The target is profilin-1 (pfn-1) from Caenorhabditis elegans.

Target sequence: MSGWNAYIDTMTAAAPSIKRCAIVGAADGSVWARTEADNVFKASEEELKTFVALFNDVTQVPAKGADIEGVHYVVPRTEESLIFGKKENTGFFAVKTKSAVLIAVYEGPNEVAAQVRKAVESMQTYLNNAGY

Starting nanobody, numbered sequentially along the chain: QVQLQESGGGLVQPGGSLRLSCAASGFTFSTWNMYWVRQAPEKGLEWVSTISFTGSYKYYKDSVKGRFTVSRDNAKNTLYLQMNSLKPEDAAQYYCAKYYDMLTGSFGEFDSRGQGTQVTVSS

Computed backbone of the complex, before any changes:
């Protein structure tokens, strides 16, 4: 139970190809909310700490790729506050706000990825405007 | 040209049922998540339901959960909304869409909705 769970519900309903997602603290990767039950977002505390630190210099990420839930992704591109990872027919979008990182793991073709990106960016803007 | 054409609305009594259809053309329907959105007179747009591109994931506004069922037939490029146990508050113009931004209440850059289909619930 938390207000943060409502944001998880909103993202999954807005972009139904999101299989799993989480909102984590930008400083330390601490989990504020995540998908649960049958769709548990299964990233370790150590993995999340390493993952959020990628936003300290996103220009280095394409050379290394990124790991989430024990899965290695190729990172074809980044932007100042966005990391896009790809593996076969799956991928992730991660965006940074003032205080948080939103992570959405999805499955589907490029059209689905575009819808997922729009939903995640809309939430990023919303949280930034609310001071997060 | 992308086209979405809604049909199947009509007048029903409270407790009645309707099945809405949305015929899609001009894009690869089977690779798009799809949305049902409604608008009552003098009200804003209201999200009703979302279905993933394969139909494997379905989401509903709380007030329609258990009464409405979204589905799709990718071979026929058609989206459906089965509405059971209709209530007066369900009366609205219903649209299908290629995207709906639940945070801004808009269709965004993917605005390709049709004219909609009217659902009226009265005794």
């Amino acid at each position: 139970m938390s207000g943060w769970n409502a944001y998880i519900d909103t993202m999954t309903a807005a972009a139904p190809s999101i299989k799993r997602c989480a909102i984590v603290g930008a400083a330390d990767g601490s989990v504020w909310a995540r998908t649960e039950a049958d769709n548990v977002f299964k990233a370790s505390e150590e993995e999340l700490k390493t993952f959020v630190a990628l936003f300290n210099d996103v220009t280095q990420v394409p050379a290394k790729g990124a790991d989430i839930e024990g899965v290695h992704y190729v990172v074809p591109r980044t932007e100042e506050s966005l990391i896009f990872g790809k593996k076969e027919n799956t991928g992730f979008f991660a965006v940074k706000t003032k205080s948080a990182v939103l992570i959405a793991v999805y499955e589907g073709p490029n059209e689905v990825a575009a819808q997922v990106r729009k939903a995640v960016e809309s939430m990023q803007t919303y949280l930034n405007n609310a001071g997060y | 040209q992308v086209q979405l054409q809604e049909s199947g609305g009509g007048l029903v009594q409270p407790g009645g049922s309707l099945r809405l259809s949305c015929a899609a053309s001009g894009f690869t329907f089977s690779t798009w998540n799809m949305y049902w959105v409604r608008q009552a007179p003098e009200k804003g747009l209201e999200w009703v339901s979302t279905i993933s591109f394969t139909g494997s994931y379905k989401y509903y506004k709380d007030s329609v959960k258990g009464r409405f069922t979204v589905s799709r037939d990718n071979a026929k490029n058609t989206l459906y909304l089965q509405m059971n146990s209709l209530k007066p508050e369900d009366a609205a113009q219903y649209y299908c869409a290629k995207y709906y931004d639940m945070l801004t209440g808009s269709f965004g850059e993917f605005d390709s909705r049709g004219q909609g289909t009217q659902v009226t619930v009265s005794s």

All structures and effects of sequence changes described here come from computational prediction, not from measurement.

The first mutant combines T50W in CDR2 with M102L in CDR3. Binder T50 hydrogen-bonds to the backbone of target A13 and rests against P16, while binder M102 covers target A13 and A14. When you put both changes into the binder, predicted affinity falls sharply, and the starting design remains the incumbent. No reliable binding pose emerges. Tryptophan may be too bulky so near the target backbone, though the two effects cannot be separated.

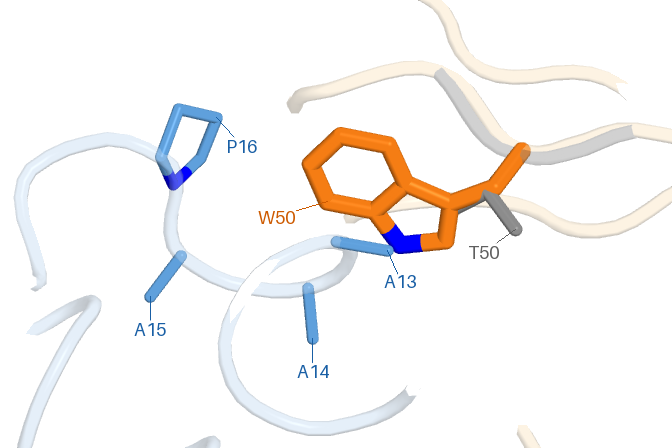
T50W near target A13, A14, A15 and P16, with the old binder overlaid on the new pose, the old side chain gray, the new one orange and target residues blue. The close-ups each come from a single predicted structure, whose polar contacts are dashed; the text goes by what most predictions agree on, which may be fewer bonds.

Next come Y59M and F110E. Binder Y59 lies across target T12, A13 and P16, and binder F110 touches target K118. The pair appears highly detrimental to predicted binding and is dropped. The nanobody cannot be placed with confidence. Losing aromatic surface at either position could be responsible.

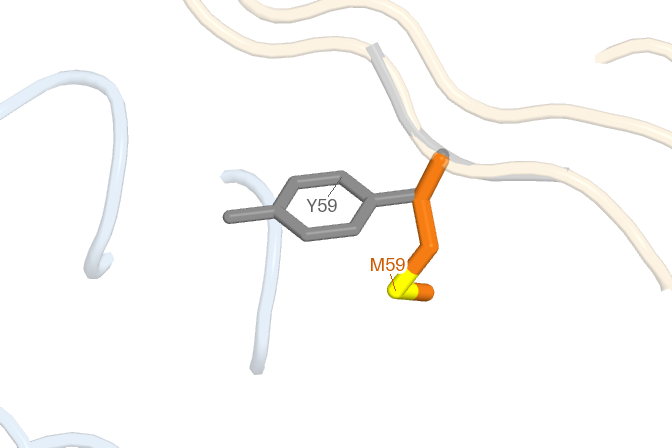
Y59M, with the old binder overlaid on the new pose and no target residue within drawing range.

W32Y and M102I alter CDR1 and CDR3. Binder W32 meets target E111 and Q115, while binder M102 sits on target A13 and A14. This mutant's predicted affinity increases, and it becomes the incumbent. Y32 keeps the E111 contact, and I102 covers both alanines. Elsewhere, binder F53 reaches target S17, and binder Y99 loses its hydrogen bond to the backbone of target A119. The less flexible isoleucine may suit the small helical alanines, but either change could account for the gain.

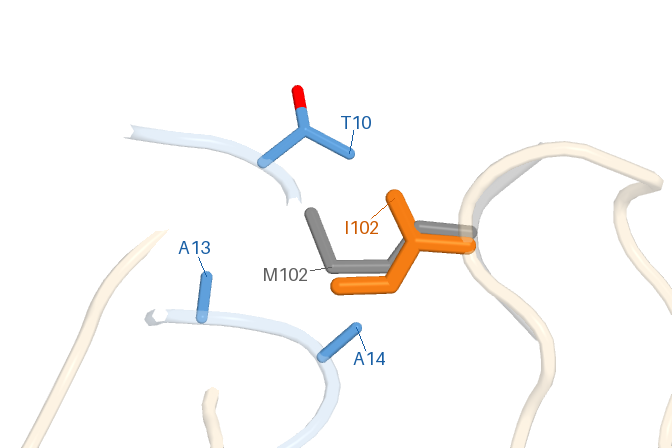
M102I with target T10, A13 and A14.

N33T changes a CDR1 asparagine that touches target P16 and Q115, hydrogen-bonds to S17 and Q115, and makes a further bond to Q115 through its backbone. Modeling suggests that it greatly loosens binding, so the incumbent stays. There is no dependable pose to inspect. Threonine is polar, but its short, branched side chain may not reach the same partners.

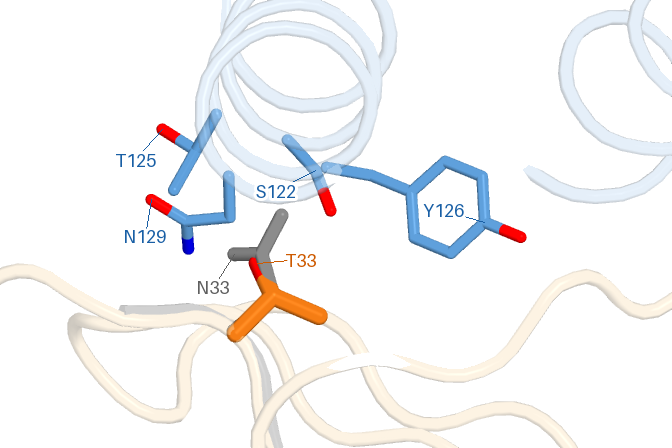
N33T near target S122, T125, Y126 and N129, with the old binder overlaid on the new pose.

N33M replaces the same asparagine, beside target P16, S17 and Q115, with methionine. If it is introduced, the predicted verdict is severe impairment, and the incumbent stands. Again the placement is uncertain. A longer, nonpolar side chain probably fits poorly in a site built around hydrogen bonds.

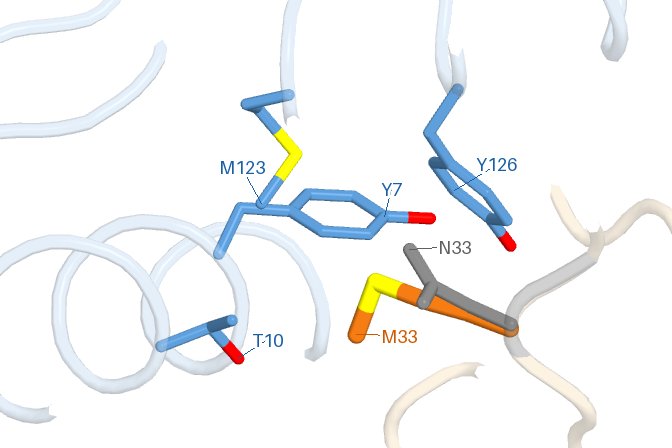
N33M near target Y7, T10, M123 and Y126, with the old binder overlaid on the new pose.

N33D swaps the amide that bonds to target S17 and Q115 for a carboxylate. Judged against the incumbent, this mutant's predicted hold is firmer, and the change is carried forward. D33 retains the P16 contact, the S17 hydrogen bond and its backbone bond to Q115, while giving up its other Q115 contacts. Unlike threonine or methionine, aspartate preserves asparagine's shape, and it may accept a stronger hydrogen bond from the serine.

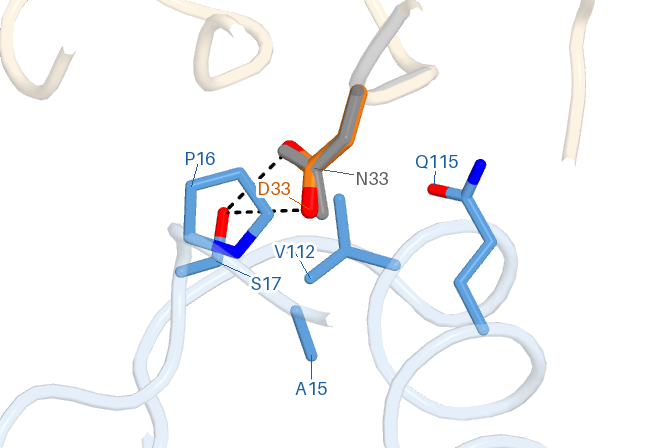
N33D with target A15, P16, S17, V112 and Q115.

T50V puts a methyl in place of the hydroxyl that bonds to the backbone of target A13. When you put it into the binder, predicted affinity falls, so T50 stays. V50 still touches target P16, but the hydrogen bond is gone, and binder Y59 and I102 lose contact with A13, although some contacts form elsewhere. Since valine is about the size of threonine, the hydroxyl is probably what matters.

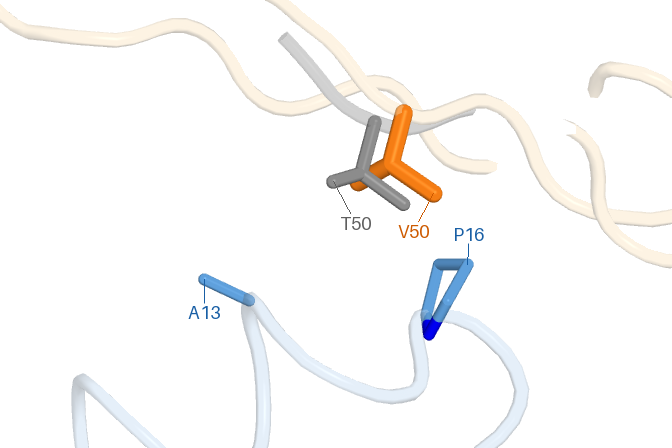
T50V with target A13 and P16.

Y57N and L103F come together. Binder Y57 only grazes target P16 and K19, while binder L103 lies against the target's helical T10, S122, M123 and Y126. The pair appears strongly beneficial to predicted binding and gives the new incumbent. N57 rests on P16 and hydrogen-bonds to its backbone. F103 keeps all of leucine's partners and adds target M11. A new polar anchor and a better-filled hydrophobic patch are both plausible causes, and their shares are unknown.

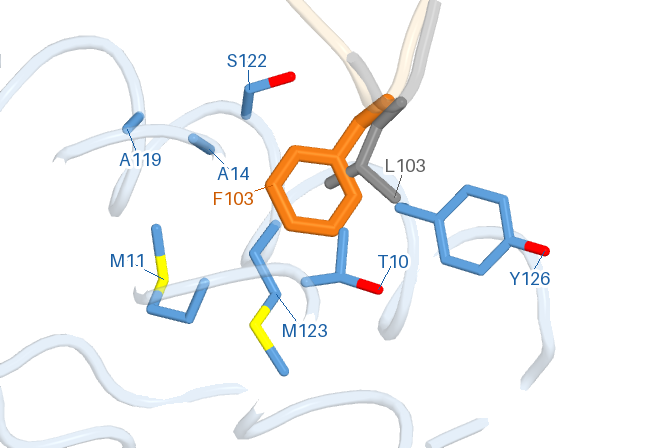
L103F with target T10, M11, A14, A119, S122, M123 and Y126.

S52Y enlarges a CDR2 serine that sits against target P16. Modeling suggests much looser binding than the incumbent's, and the change is dropped. No trustworthy pose is found. There is probably too little room beside the proline for an aromatic ring.

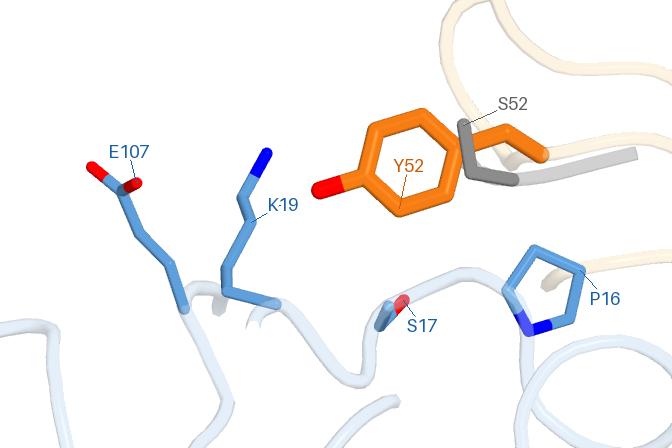
S52Y with target P16, S17, K19 and E107.

Y59W and Y99Q replace two binder tyrosines. Y59 spans target T12, A13 and P16, and in the incumbent Y99 touches target K118 and again bonds to the backbone of A119. If both are introduced, the predicted verdict is major impairment, and neither is kept. W59 holds the same partners and adds a hydrogen bond to the T12 backbone, but Q99 makes no consistent contact. Binder T31 and Y32 also lose their contacts around target P109 and E111. This points toward the missing ring at 99, without clearing W59.

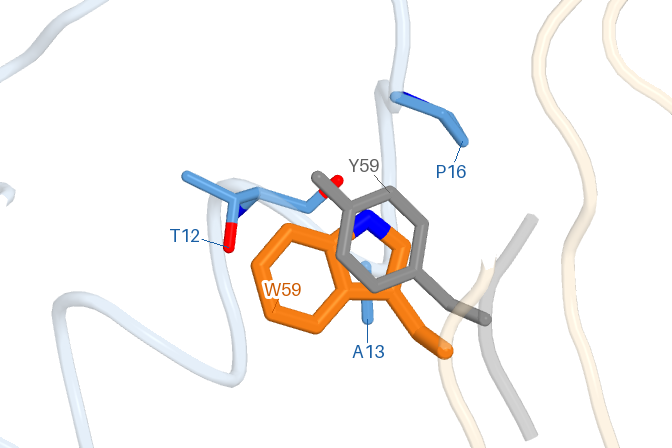
Y59W with target T12, A13 and P16.

Another mutant pairs F53Y with Y99W. Binder F53 contacts target S17, G108, P109 and V112, and binder Y99 engages target K118 and A119. Predicted affinity increases slightly, making this the incumbent. Y53 keeps all its partners except S17. W99 lacks the backbone hydrogen bond but lies along target Q115, K118 and A119. Broader coverage of that helix may compensate, although the small gain cannot be assigned to either change.

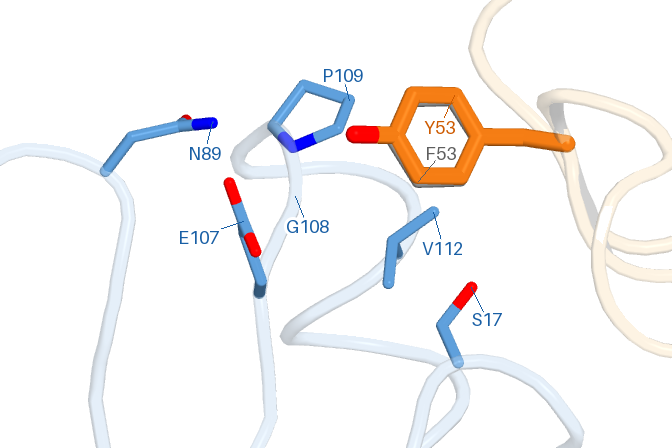
F53Y with target S17, N89, E107, G108, P109 and V112.

Y32N shrinks a CDR1 residue that now rests on both E111 and Q115 of the target. Judged against the incumbent, the predicted hold is looser, so Y32 stays. N32 only brushes those residues, and a new hydrogen bond from binder T31 to target E111 apparently does not make up for it. Reaching this helix seems to take a large side chain.

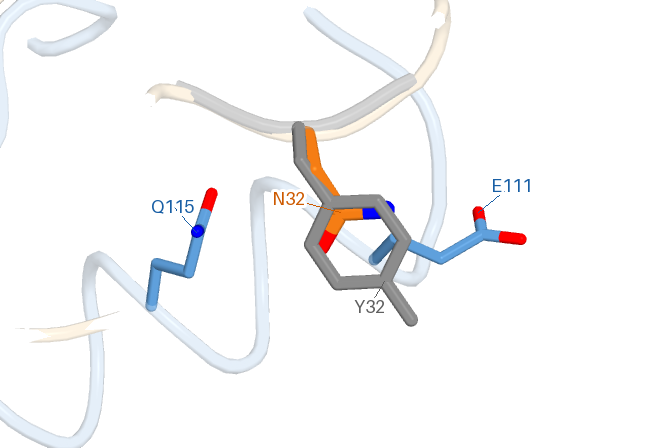
Y32N with target E111 and Q115.

T31Y and S52T follow. Binder T31 touches target P109 and E111, and binder S52 touches target P16. When you put both in, predicted affinity holds about level, and the incumbent is retained. Each new residue keeps the old partners, while binder N57 loses its contacts with P16 and binder Y59 leaves target T12. Those losses do not explain the level result, and opposing effects may cancel.

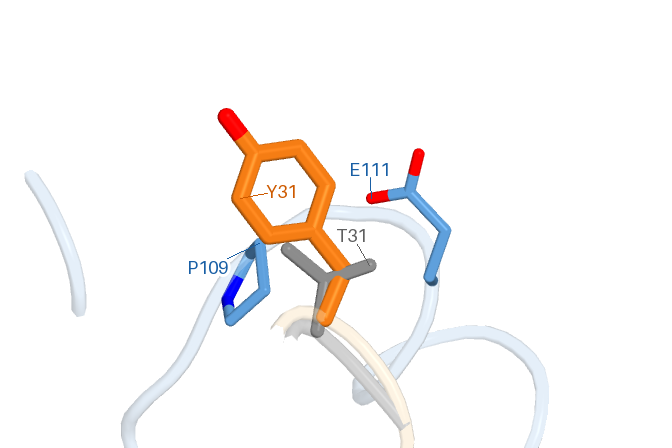
T31Y with target P109 and E111.

I102T puts a smaller, polar residue where binder isoleucine covers target T10, A13 and A14. It appears detrimental to predicted binding and is not kept. T102 makes only glancing contact with T10 and A14, which suggests that this patch needs more nonpolar surface than threonine offers.

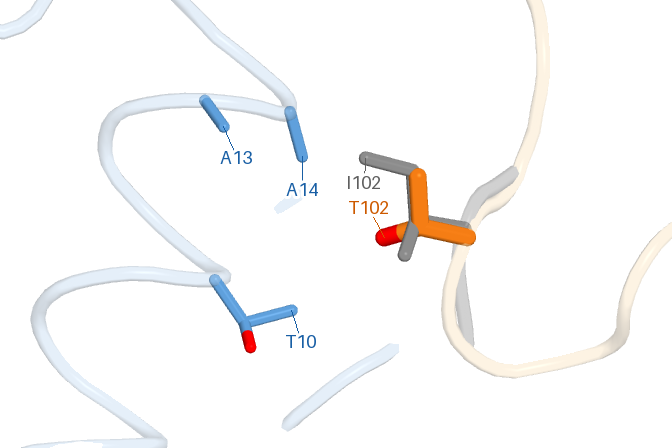
I102T with target T10, A13 and A14.

The best design overall carries W32Y, N33D, F53Y, Y57N, Y99W, M102I and L103F, and is predicted to bind far better than the start, with a confidently modeled interface.

Final sequence: QVQLQESGGGLVQPGGSLRLSCAASGFTFSTYDMYWVRQAPEKGLEWVSTISYTGSNKYYKDSVKGRFTVSRDNAKNTLYLQMNSLKPEDAAQYYCAKWYDIFTGSFGEFDSRGQGTQVTVSS

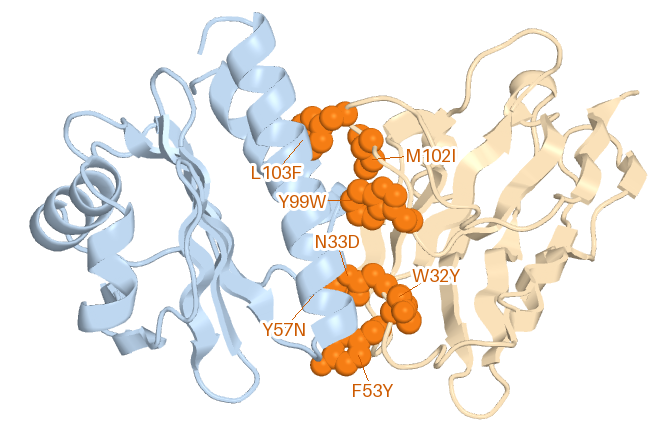
The whole final complex, with the target pale blue, the binder pale orange and side chains that differ from the start as orange spheres.

Along target residues A13 to S17, the predictions favor compact hydrogen-bonding side chains: aspartate at binder position 33, threonine at 50 and perhaps asparagine at 57, with a small residue at 52. Much of this bonding is to the target's backbone, as is that of the unvaried binder Y35. Binder W47 and Y59 add aromatic packing alongside.

On the target's helices, they favor aromatic and nonpolar surface: a ring at binder 32 against E111 and Q115, a large ring at 99 along Q115, K118 and A119, isoleucine at 102 over A13 and A14, and phenylalanine at 103 against M11, M123 and Y126. A ring at binder 53 covers the target's G108–P109 loop. The preferences at 53, 57, 59, 99 and 103 rest on paired changes and are less certain.

The predictions argue against threonine or methionine at binder 33, removing the hydroxyl at 50, placing a bulky ring at 52 or possibly 50, and using smaller polar residues at 32, 102 or probably 99.